# Designing an antibody Fv against the TrkA RCK C-terminal domain

The target is the RCK C-terminal domain of Trk system potassium uptake protein TrkA homolog 2 from *Methanosarcina mazei*.

Target sequence: IDAEMFAGGKVQMMEFAIRPDNRLVGKRMQDIELEDCCIVSAIFRNNDIIIPHGDDFIKANDHMVVVGKPRAMADLENVFGN

Starting Fv, with heavy (HC) and light (LC) chains each numbered sequentially: VH: QVQLQESGPGLVKPSETLSLTCTVSGFPKKPGYVHWVRQAPGKGLEWLGVINGGGNTVYNTPFTSRLTISVDTSKNQFSLKLSSVTAADTAVYYCAREWLSVIDHWGQGTLVTVSS VL: EIVLTQSPDFQSVTPKEKVTITCRASQSVGNDLHWYQQKPDQSPKLLIKHASKLHSGIPSRFSGSGSGTDFTLTINSLEAEDAATYYCQQDYSDRDTFGQGTKLEIK

Co-folded model of the target and the binder:
Amino acid sequence: IDAEMFAGGKVQMMEFAIRPDNRLVGKRMQDIELEDCCIVSAIFRNNDIIIPHGDDFIKANDHMVVVGKPRAMADLENVFGN
Amino acid sequence: QVQLQESGPGLVKPSETLSLTCTVSGFPKKPGYVHWVRQAPGKGLEWLGVINGGGNTVYNTPFTSRLTISVDTSKNQFSLKLSSVTAADTAVYYCAREWLSVIDHWGQGTLVTVSS
Amino acid sequence: EIVLTQSPDFQSVTPKEKVTITCRASQSVGNDLHWYQQKPDQSPKLLIKHASKLHSGIPSRFSGSGSGTDFTLTINSLEAEDAATYYCQQDYSDRDTFGQGTKLEIK
């Protein structure tokens, strides 16, 4: 999945694809435990761009655009990947 | 119910290599970053280094010539080797798990004494 | 290397009083400053993450503040169980460092 670096390498943006069997499917954005490292800045869904709010649900095949600290990105595969 | 356990010999002779293993359980599928930290008796915490699941390491500068940190991802085991030890290396050695950019779980620590 | 200097090194305090511990970084660490508690013969325990966020399960009498170079850990209404050594830690650079520690004892 795509990754971009910003702010002299202090901030990274990554895209994570949500597989249909992912445990997050059907959960709300507010239920994702991202601590203070990261924020889901956008969701790509069916060619639409969604700016998510806490009560938005995660659906199969969503692409989550996450912005945050580069060091946390490896852990985000455990959050979004399965 | 994250757990880390350090293991290894409690006594090491001067000039030999200190070797420790940290076994990590209760974490998500892929291990992230694991840190090694030591504490000499009566002293503060001293960061030794960190490794991720891909084997990438960063070592504290004074230890770069003596320290090797490695991982066996199939066993969720992290290893520390410190060569050419002296009495100054006597300490409690901890492994600790980083999650989402913060160290949030520590092992119980294991005392290693360097003595002839 | 980013040096963290804590103050004071040692403090003897009376229960129920407010305690303030400071941590000063030799260069800015943003909010990448965390606080740990270590009781005798125990492992360190995370108290405050990212300067001001209380870790899960930590009593609300603990709080943290600051950003950049100057950080404070506060214990409002000290309890006897809070007798411990407290460390600040930064992970802003790729090499972590800890402060030298602040030991609190109960009078």
């Amino acid at each position: 999945i795509d990754a971009e670096m910003f702010a002299g390498g202090k901030v990274q943006m990554m895209e994570f694809a949500i597989r249909p069997d992912n445990r997050l499917v059907g959960k709300r954005m507010q239920d994702i435990e991202l601590e203070d490292c990261c924020i889901v800045s956008a969701i790509f869904r069916n060619n639409d761009i969604i700016i998510p709010h806490g009560d938005d649900f995660i659906k199969a095949n969503d692409h989550m655009v996450v912005v945050g600290k580069p060091r946390a990105m490896a852990d985000l595969e455990n959050v979004f990947g399965n | 119910q994250v757990q880390l356990q350090e293991s290894g010999p409690g006594l090491v002779k001067p000039s030999e290599t200190l070797s420790l293993t940290c076994t990590v359980s209760g974490f998500p599928k892929k291990p992230g970053y694991v840190h090694w930290v030591r504490q000499a008796p009566g002293k503060g915490l001293e960061w030794l280094g960190v490794i991720n699941g891909g084997g990438n390491t960063v070592y504290n500068t004074p230890f770069t010539s003596r320290l090797t940190i490695s991982v066996d991802t199939s066993k969720n085991q992290f290893s520390l080797k410190l060569s050419s030890v002296t009495a100054a290396d006597t300490a409690v050695y901890y492994c600790a798990r980083e999650w989402l950019s913060v160290i949030d779980h520590w092992g119980q620590g294991t005392l290693v004494t360097v003595s002839s | 290397e980013i040096v963290l200097t804590q103050s004071p090194d040692f403090q003897s305090v009376t229960p129920k009083e407010k305690v303030t511990i400071t941590c000063r970084a030799s260069q800015s660490v943003g909010n990448d400053l965390h606080w740990y508690q270590q009781k005798p013969d125990q492992s360190p325990k995370l108290l405050i993450k990212h300067a001001s966020k209380l870790h899960s399960g930590i009593p609300s009498r603990f709080s943290g503040s600051g950003s950049g170079t100057d950080f404070t850990l506060t214990i409002n209404s000290l309890e006897a169980e809070d007798a411990a050594t407290y460390y600040c830690q930064q992970d802003y650079s790729d090499r972590d460092t800890f402060g030298q520690g602040t030991k609190l004892e109960i009078k």

Every structure and binding outcome described here is a computational prediction, not a measurement.

## 1. HC Y33D and LC K49Y

Together, HC Y33D and LC K49Y are predicted to destabilize the complex severely compared with the starting design, which remains our reference. There, HC Y33 lies against target R71, and the framework residue LC K49 forms a salt bridge with target E35. The candidate cannot be placed reliably on the target, so losing either interaction could be responsible.

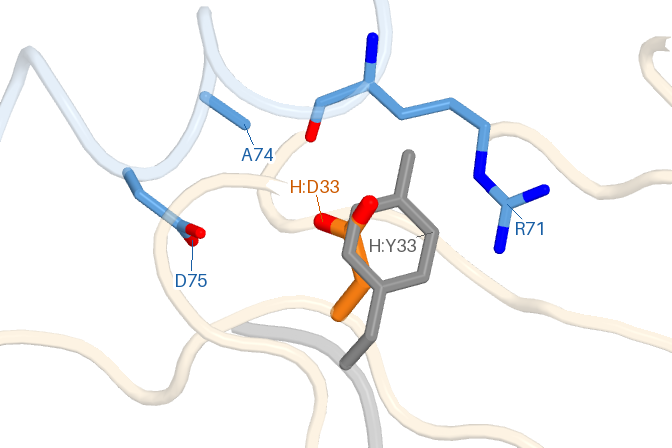
HC Y33D near target R71, A74 and D75, with the old side chain gray, the new one orange and target residues blue. Dashes in these pictures mark polar contacts in a single prediction; only those that persist from model to model count as bonds in the text.

## 2. HC K30N

HC K30N, in CDR-H1, is predicted to be harmless but no help, and is not kept. Asparagine retains the backbone hydrogen bond to target N78 while giving up the salt bridge to target E77, which suggests that this charge pair contributes little.

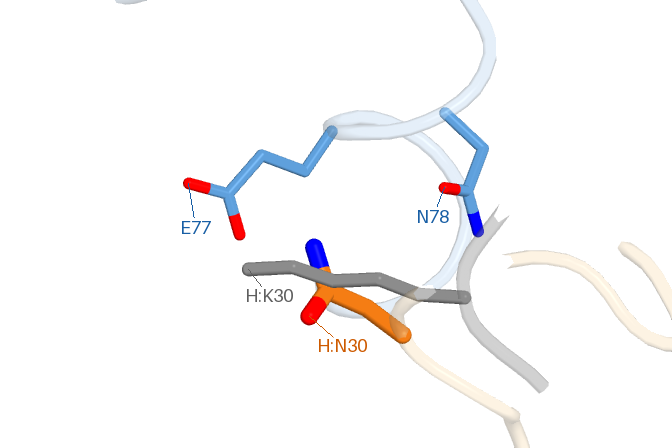
HC K30N beside target E77 and N78.

## 3. HC E98I and LC K53R

Pairing HC E98I with LC K53R is expected to leave affinity about the same, so the reference stands. In CDR-H3, isoleucine loses the glutamate's salt bridge to target R71 and only grazes that residue. In CDR-L2, arginine forms salt bridges with target E35 and D36, where lysine simply rested against D36. A loss and a gain may be cancelling.

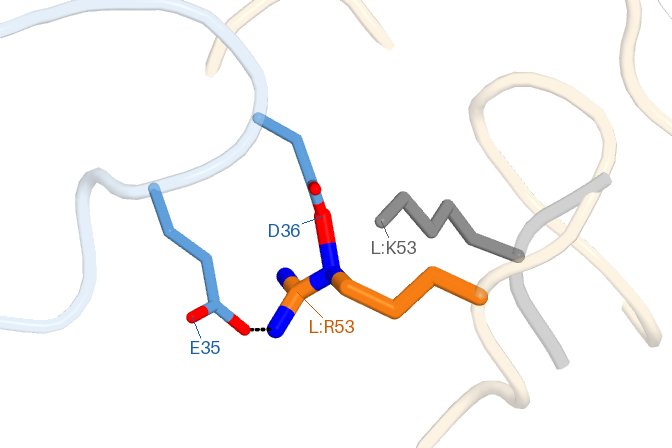
LC K53R with target E35 and D36.

## 4. HC L100E

The change HC L100E is predicted to diminish binding sharply and is dropped. This CDR-H3 leucine nestles among target L34, E35, C37 and L76, with a backbone hydrogen bond to target D75. Glutamate yields no dependable binding geometry, probably because a carboxylate is costly to bury in a greasy site bordered by acids.

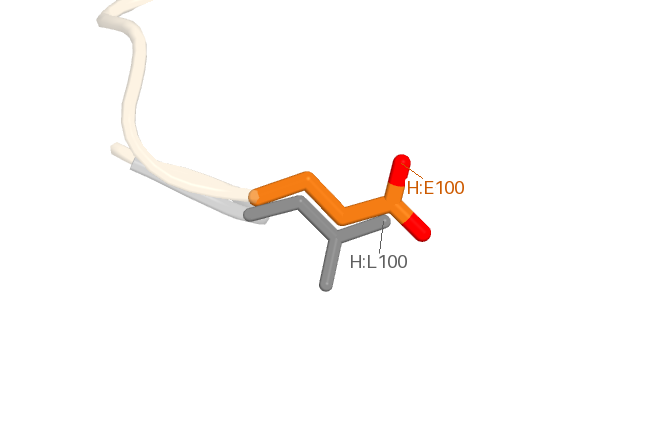
HC L100E, with the old binder superimposed on the new pose.

## 5. HC K29Y and LC K53H

HC K29Y with LC K53H is expected to enhance affinity, and this candidate becomes the reference. In CDR-H1, lysine only skimmed target N78 and N82, whereas tyrosine settles against target N78 and V79. LC H53 keeps the contact with target D36 and adds a hydrogen bond to it. Either the broad aromatic surface or the new polar bond could supply the gain.

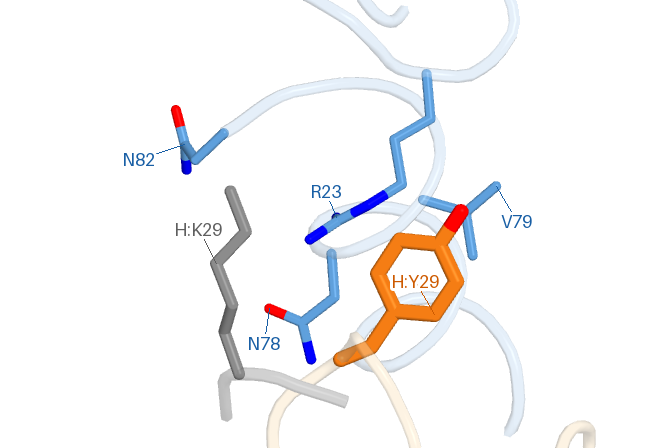
HC K29Y among target R23, N78, V79 and N82.

## 6. HC Y29R

On its own, HC Y29R is predicted to be harmful, so tyrosine stays. Arginine reaches target N78 and N82, hydrogen bonding to the latter's backbone, but leaves target V79 and brings positive charge near target R23. HC L100 also loses its hold on target L34 and L76. Repulsion and poorer nonpolar packing plausibly outweigh the new bond.

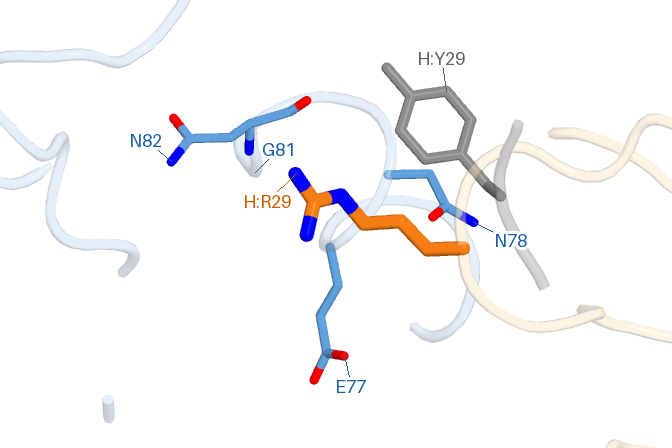
HC Y29R near target E77, N78, G81 and N82, with the old binder overlaid on the new pose.

## 7. LC Y92D

Predicted binding is essentially unchanged by LC Y92D, which is not adopted. The CDR-L3 tyrosine leans on target K10 and makes a backbone hydrogen bond to it, while aspartate offers a salt bridge instead. The two ways of engaging this lysine appear roughly equivalent.

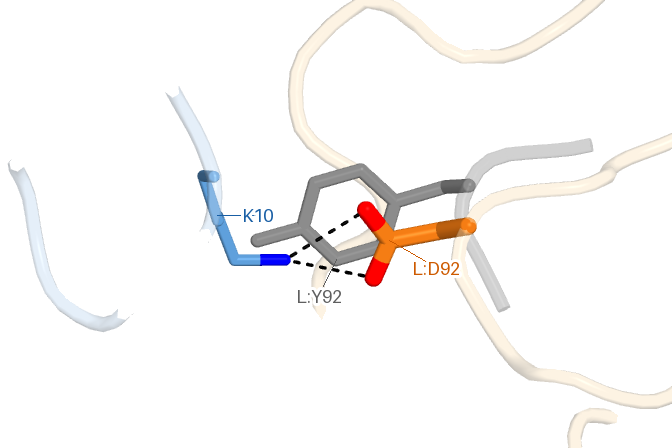
LC Y92D next to target K10.

## 8. HC W99F and LC N31E

The combination of HC W99F and LC N31E is predicted to be harmless, without displacing the reference. In CDR-H3, phenylalanine covers target D75 and V79 as tryptophan did, so a smaller ring seems sufficient. In CDR-L1, glutamate loses the asparagine's hydrogen bond to target K69 and, despite its complementary charge, finds no lasting partner.

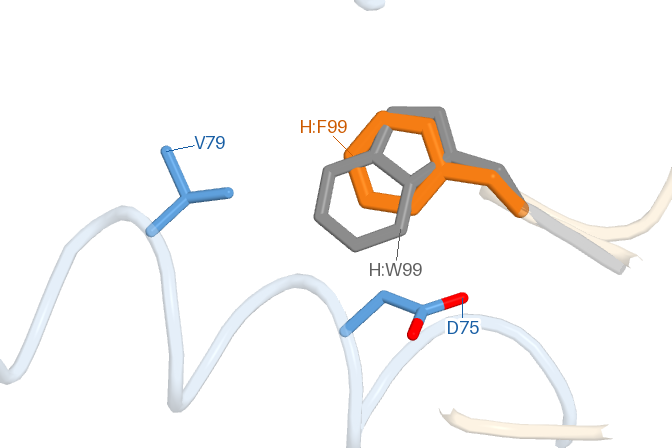
HC W99F with target D75 and V79.

## 9. HC Y29D and LC Y92E

HC Y29D plus LC Y92E is expected to reduce affinity, and neither is kept. Aspartate abandons the tyrosine's contacts with target N78 and V79, while LC E92 forms a salt bridge with target K10. Since a similar exchange at LC 92 was neutral in candidate 7, suspicion falls on the missing HC ring.

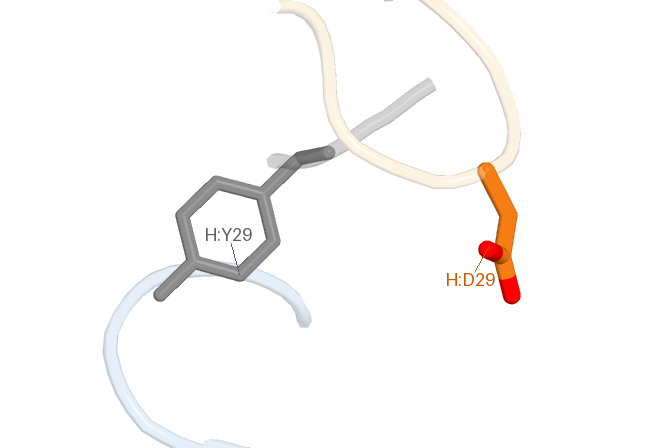
HC Y29D, with the old binder laid over the new pose.

## 10. HC G32N and HC Y33I

The neighboring CDR-H1 changes HC G32N and HC Y33I are predicted to destabilize the complex and are discarded. Asparagine hydrogen bonds to target D75, which glycine hardly reached, but isoleucine loses most of the tyrosine's contact with target R71. The cost could lie in that lost packing or in giving up glycine's backbone freedom.

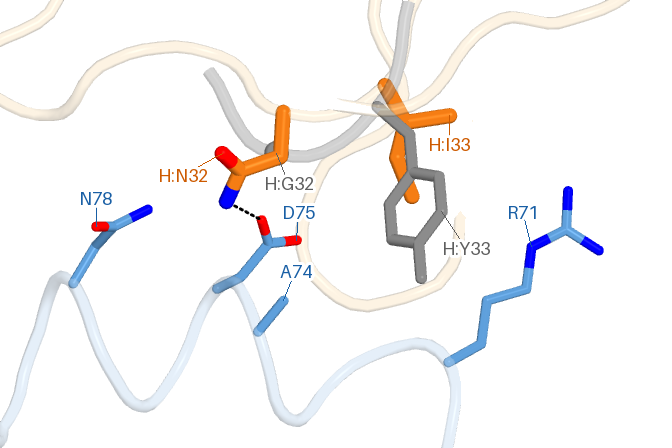
HC G32N and HC Y33I near target R71, A74, D75 and N78.

## 11. HC E98Y and HC W99R

With HC E98Y and HC W99R, binding is predicted to diminish greatly, and the reference holds. The changes remove an acid paired with target R71 and a ring resting on target D75 and V79. No trustworthy pose emerges, although making CDR-H3 more positive beside the target arginine is a plausible liability.

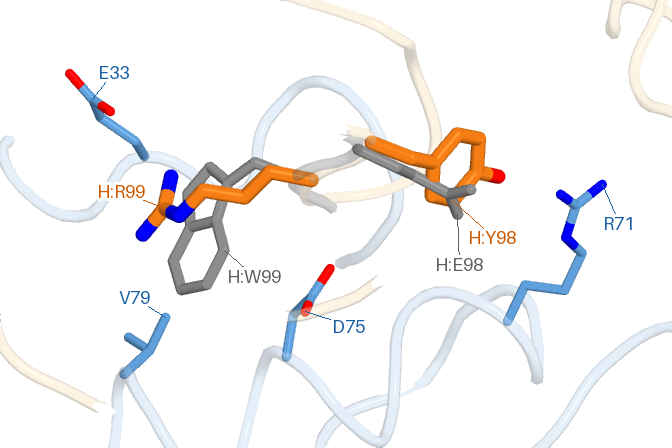
HC E98Y and HC W99R with target E33, R71, D75 and V79.

## 12. HC L100F and LC K49Y

Introducing HC L100F and LC K49Y is predicted to be harmful, so both are set aside. Phenylalanine occupies the leucine's site and also touches target C38. LC Y49 trades the salt bridge with target E35 for contact with target D36, from which LC H53 disengages. The lost charge pair may matter, or the larger ring may fit less comfortably despite its wider reach.

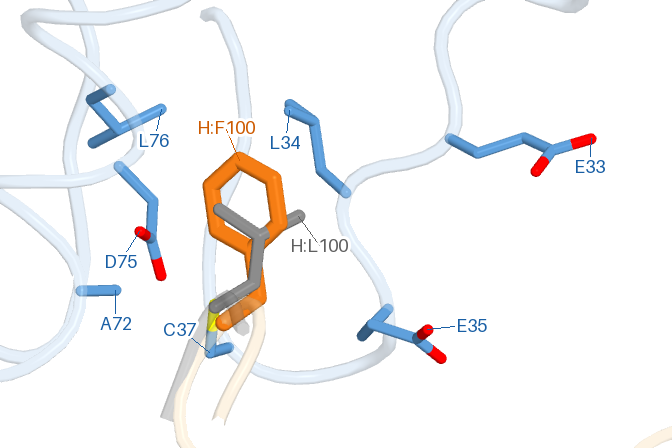
HC L100F among target L34, E35, C37, D75 and L76.

## 13. HC Y29D

Taken alone, HC Y29D is expected to reduce affinity and is not retained. Here aspartate forms a salt bridge with target R23 and still meets target N78, but loses target V79. With both charges faring worse than tyrosine, this position appears to value aromatic packing above electrostatics.

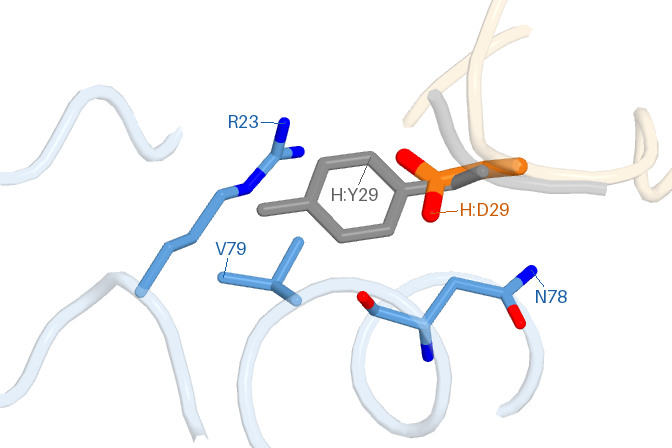
HC Y29D beside target R23, N78 and V79.

## 14. LC D91Y

LC D91Y is predicted to stabilize the complex, giving a new reference. The CDR-L3 aspartate had no persistent target contact, whereas tyrosine lies against target R71 and makes a backbone hydrogen bond to it. LC S93 gains a backbone hydrogen bond to the same arginine as HC Y33 lets go. The benefit likely comes from CDR-L3 enclosing this long side chain more closely.

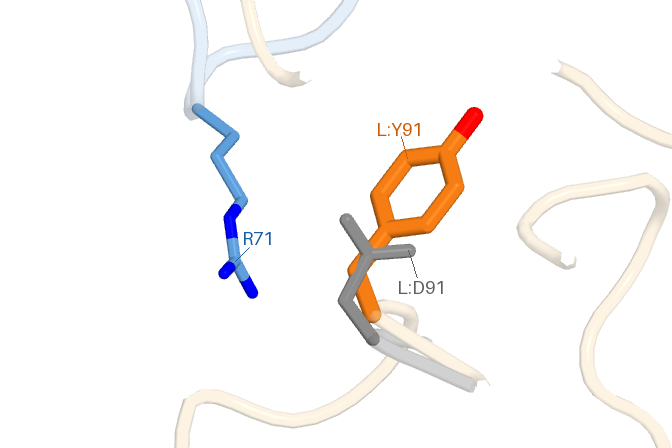
LC D91Y next to target R71.

## 15. LC H53N and LC Y92W

LC H53N together with LC Y92W is predicted to diminish binding slightly, leaving the reference in place. Asparagine still touches target D36 but lacks the histidine's hydrogen bond. Tryptophan presses against target K10, which the reference tyrosine now only brushes. That extra packing may not quite repay the lost bond.

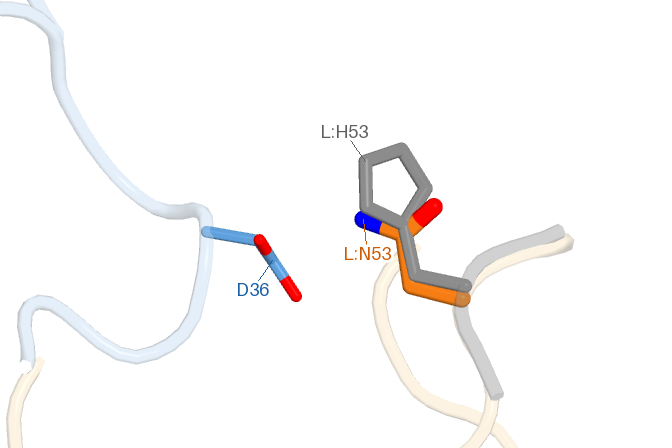
LC H53N beside target D36.

## 16. HC P28L and HC D104E

HC P28L and HC D104E are jointly predicted to boost binding, and both pass into the reference. In CDR-H1, leucine lies along target R23, replacing a backbone hydrogen bond from the proline position. In CDR-H3, glutamate remains near the like charge of target E35, just as aspartate was. Nonpolar contact with the arginine is the more visible difference, but neither change is tested alone.

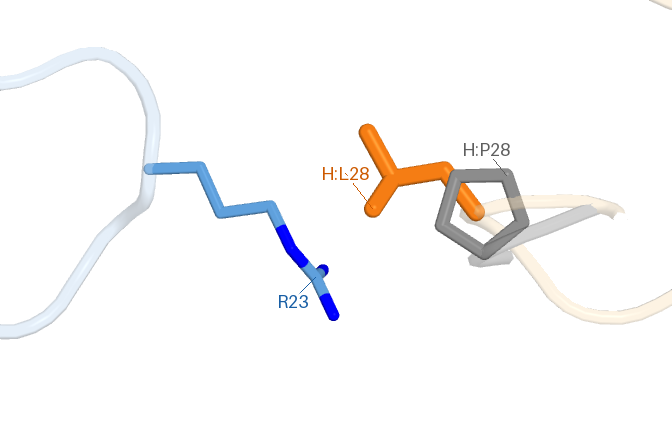
HC P28L with target R23.

## 17. HC V102T and LC H53K

The candidate carrying HC V102T and LC H53K is expected to reduce affinity greatly and is rejected. In CDR-H3, threonine largely loses the valine's contact with target E35, and LC K49 and LC H50 also lose contacts there. LC K53 replaces a hydrogen bond to target D36 with a salt bridge. Loosening around target E35 may explain the drop, though the two changes cannot be separated.

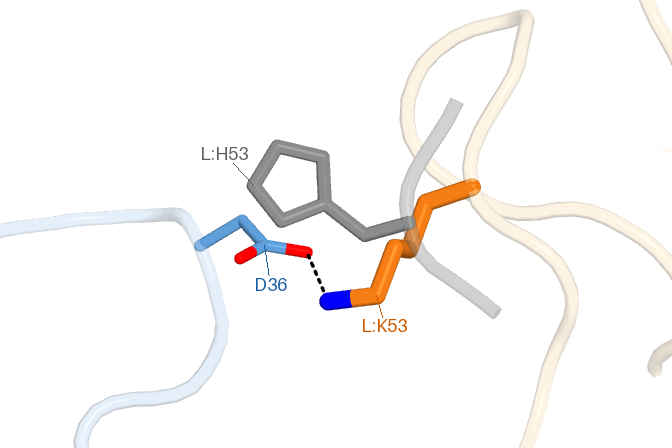
LC H53K next to target D36.

## 18. HC Y29R and LC Y91D

Combining HC Y29R with LC Y91D is predicted to be very harmful, so both tyrosines stay. Arginine offers only a backbone hydrogen bond to target N78 in place of the ring's packing, and aspartate scarcely reaches target R71. The penalty exceeds that of HC Y29R alone on an earlier reference, consistent with both rings contributing.

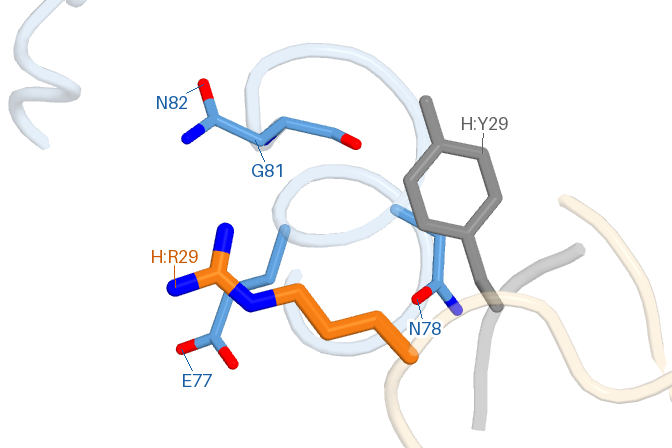
HC Y29R near target E77, N78, G81 and N82, with the old binder superimposed on the new pose.

## 19. HC Y29R and HC V34I

HC Y29R alongside HC V34I is predicted to destabilize the complex, and the reference is unchanged. Arginine hydrogen bonds to the backbone of target N78, G81 and N82, but sits close to positive target R23. Neither it nor HC W99 now covers target V79, which may add to the cost. HC 34, in CDR-H1, makes no sustained target contact as either residue, so contacts do not reveal its role.

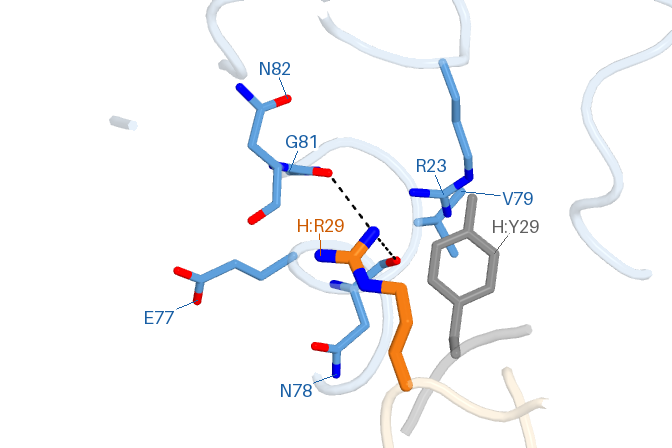
HC Y29R among target R23, N78, V79, G81 and N82.

## What the target wants from a binder

The best design is candidate 16, carrying HC P28L, K29Y and D104E with LC K53H and D91Y. These changes are expected to enhance affinity greatly over the start, although the modelled interface is only moderately confident.

Final sequence: VH: QVQLQESGPGLVKPSETLSLTCTVSGFLYKPGYVHWVRQAPGKGLEWLGVINGGGNTVYNTPFTSRLTISVDTSKNQFSLKLSSVTAADTAVYYCAREWLSVIEHWGQGTLVTVSS VL: EIVLTQSPDFQSVTPKEKVTITCRASQSVGNDLHWYQQKPDQSPKLLIKHASHLHSGIPSRFSGSGSGTDFTLTINSLEAEDAATYYCQQYYSDRDTFGQGTKLEIK

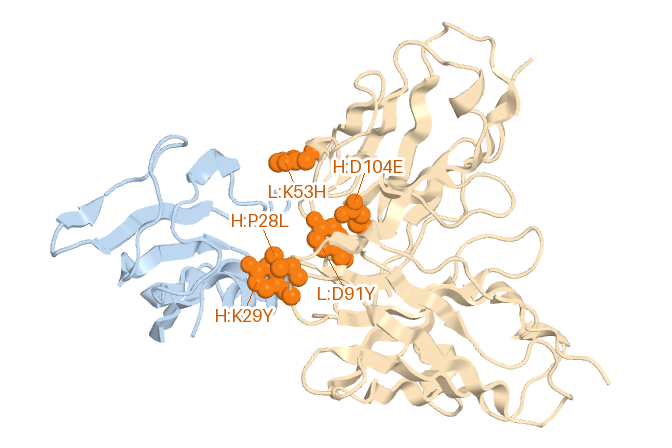
The whole final complex, with the target pale blue, the binder pale orange and side chains that differ from the start as orange spheres.

The predictions favor a nonpolar center, with leucine at HC 100 among target L34, C37 and L76, and an aromatic ring at HC 99 over target D75 and V79. Tyrosine at HC 29 extends this surface across target N78 and V79, and leucine at HC 28 may help against target R23.

Around that center, the favored design meets target charges with both packing and polar bonds. Target R71 receives tyrosine at LC 91 and salt bridges from HC E98 and LC D96, while target K69 pairs with LC D32. The acidic target residues E35 and D36 are held by LC K49, H50 and H53, with HC V102 packed alongside. HC 30 and LC 92 appear more tolerant.

The predictions argue against an acid at HC 100 and either charge at HC 29. Replacing HC Y33, HC V102 or LC K49, or putting arginine at HC 99, also looks risky, though that evidence comes only from paired changes. In these models, trading an aromatic contact for a salt bridge at best breaks even.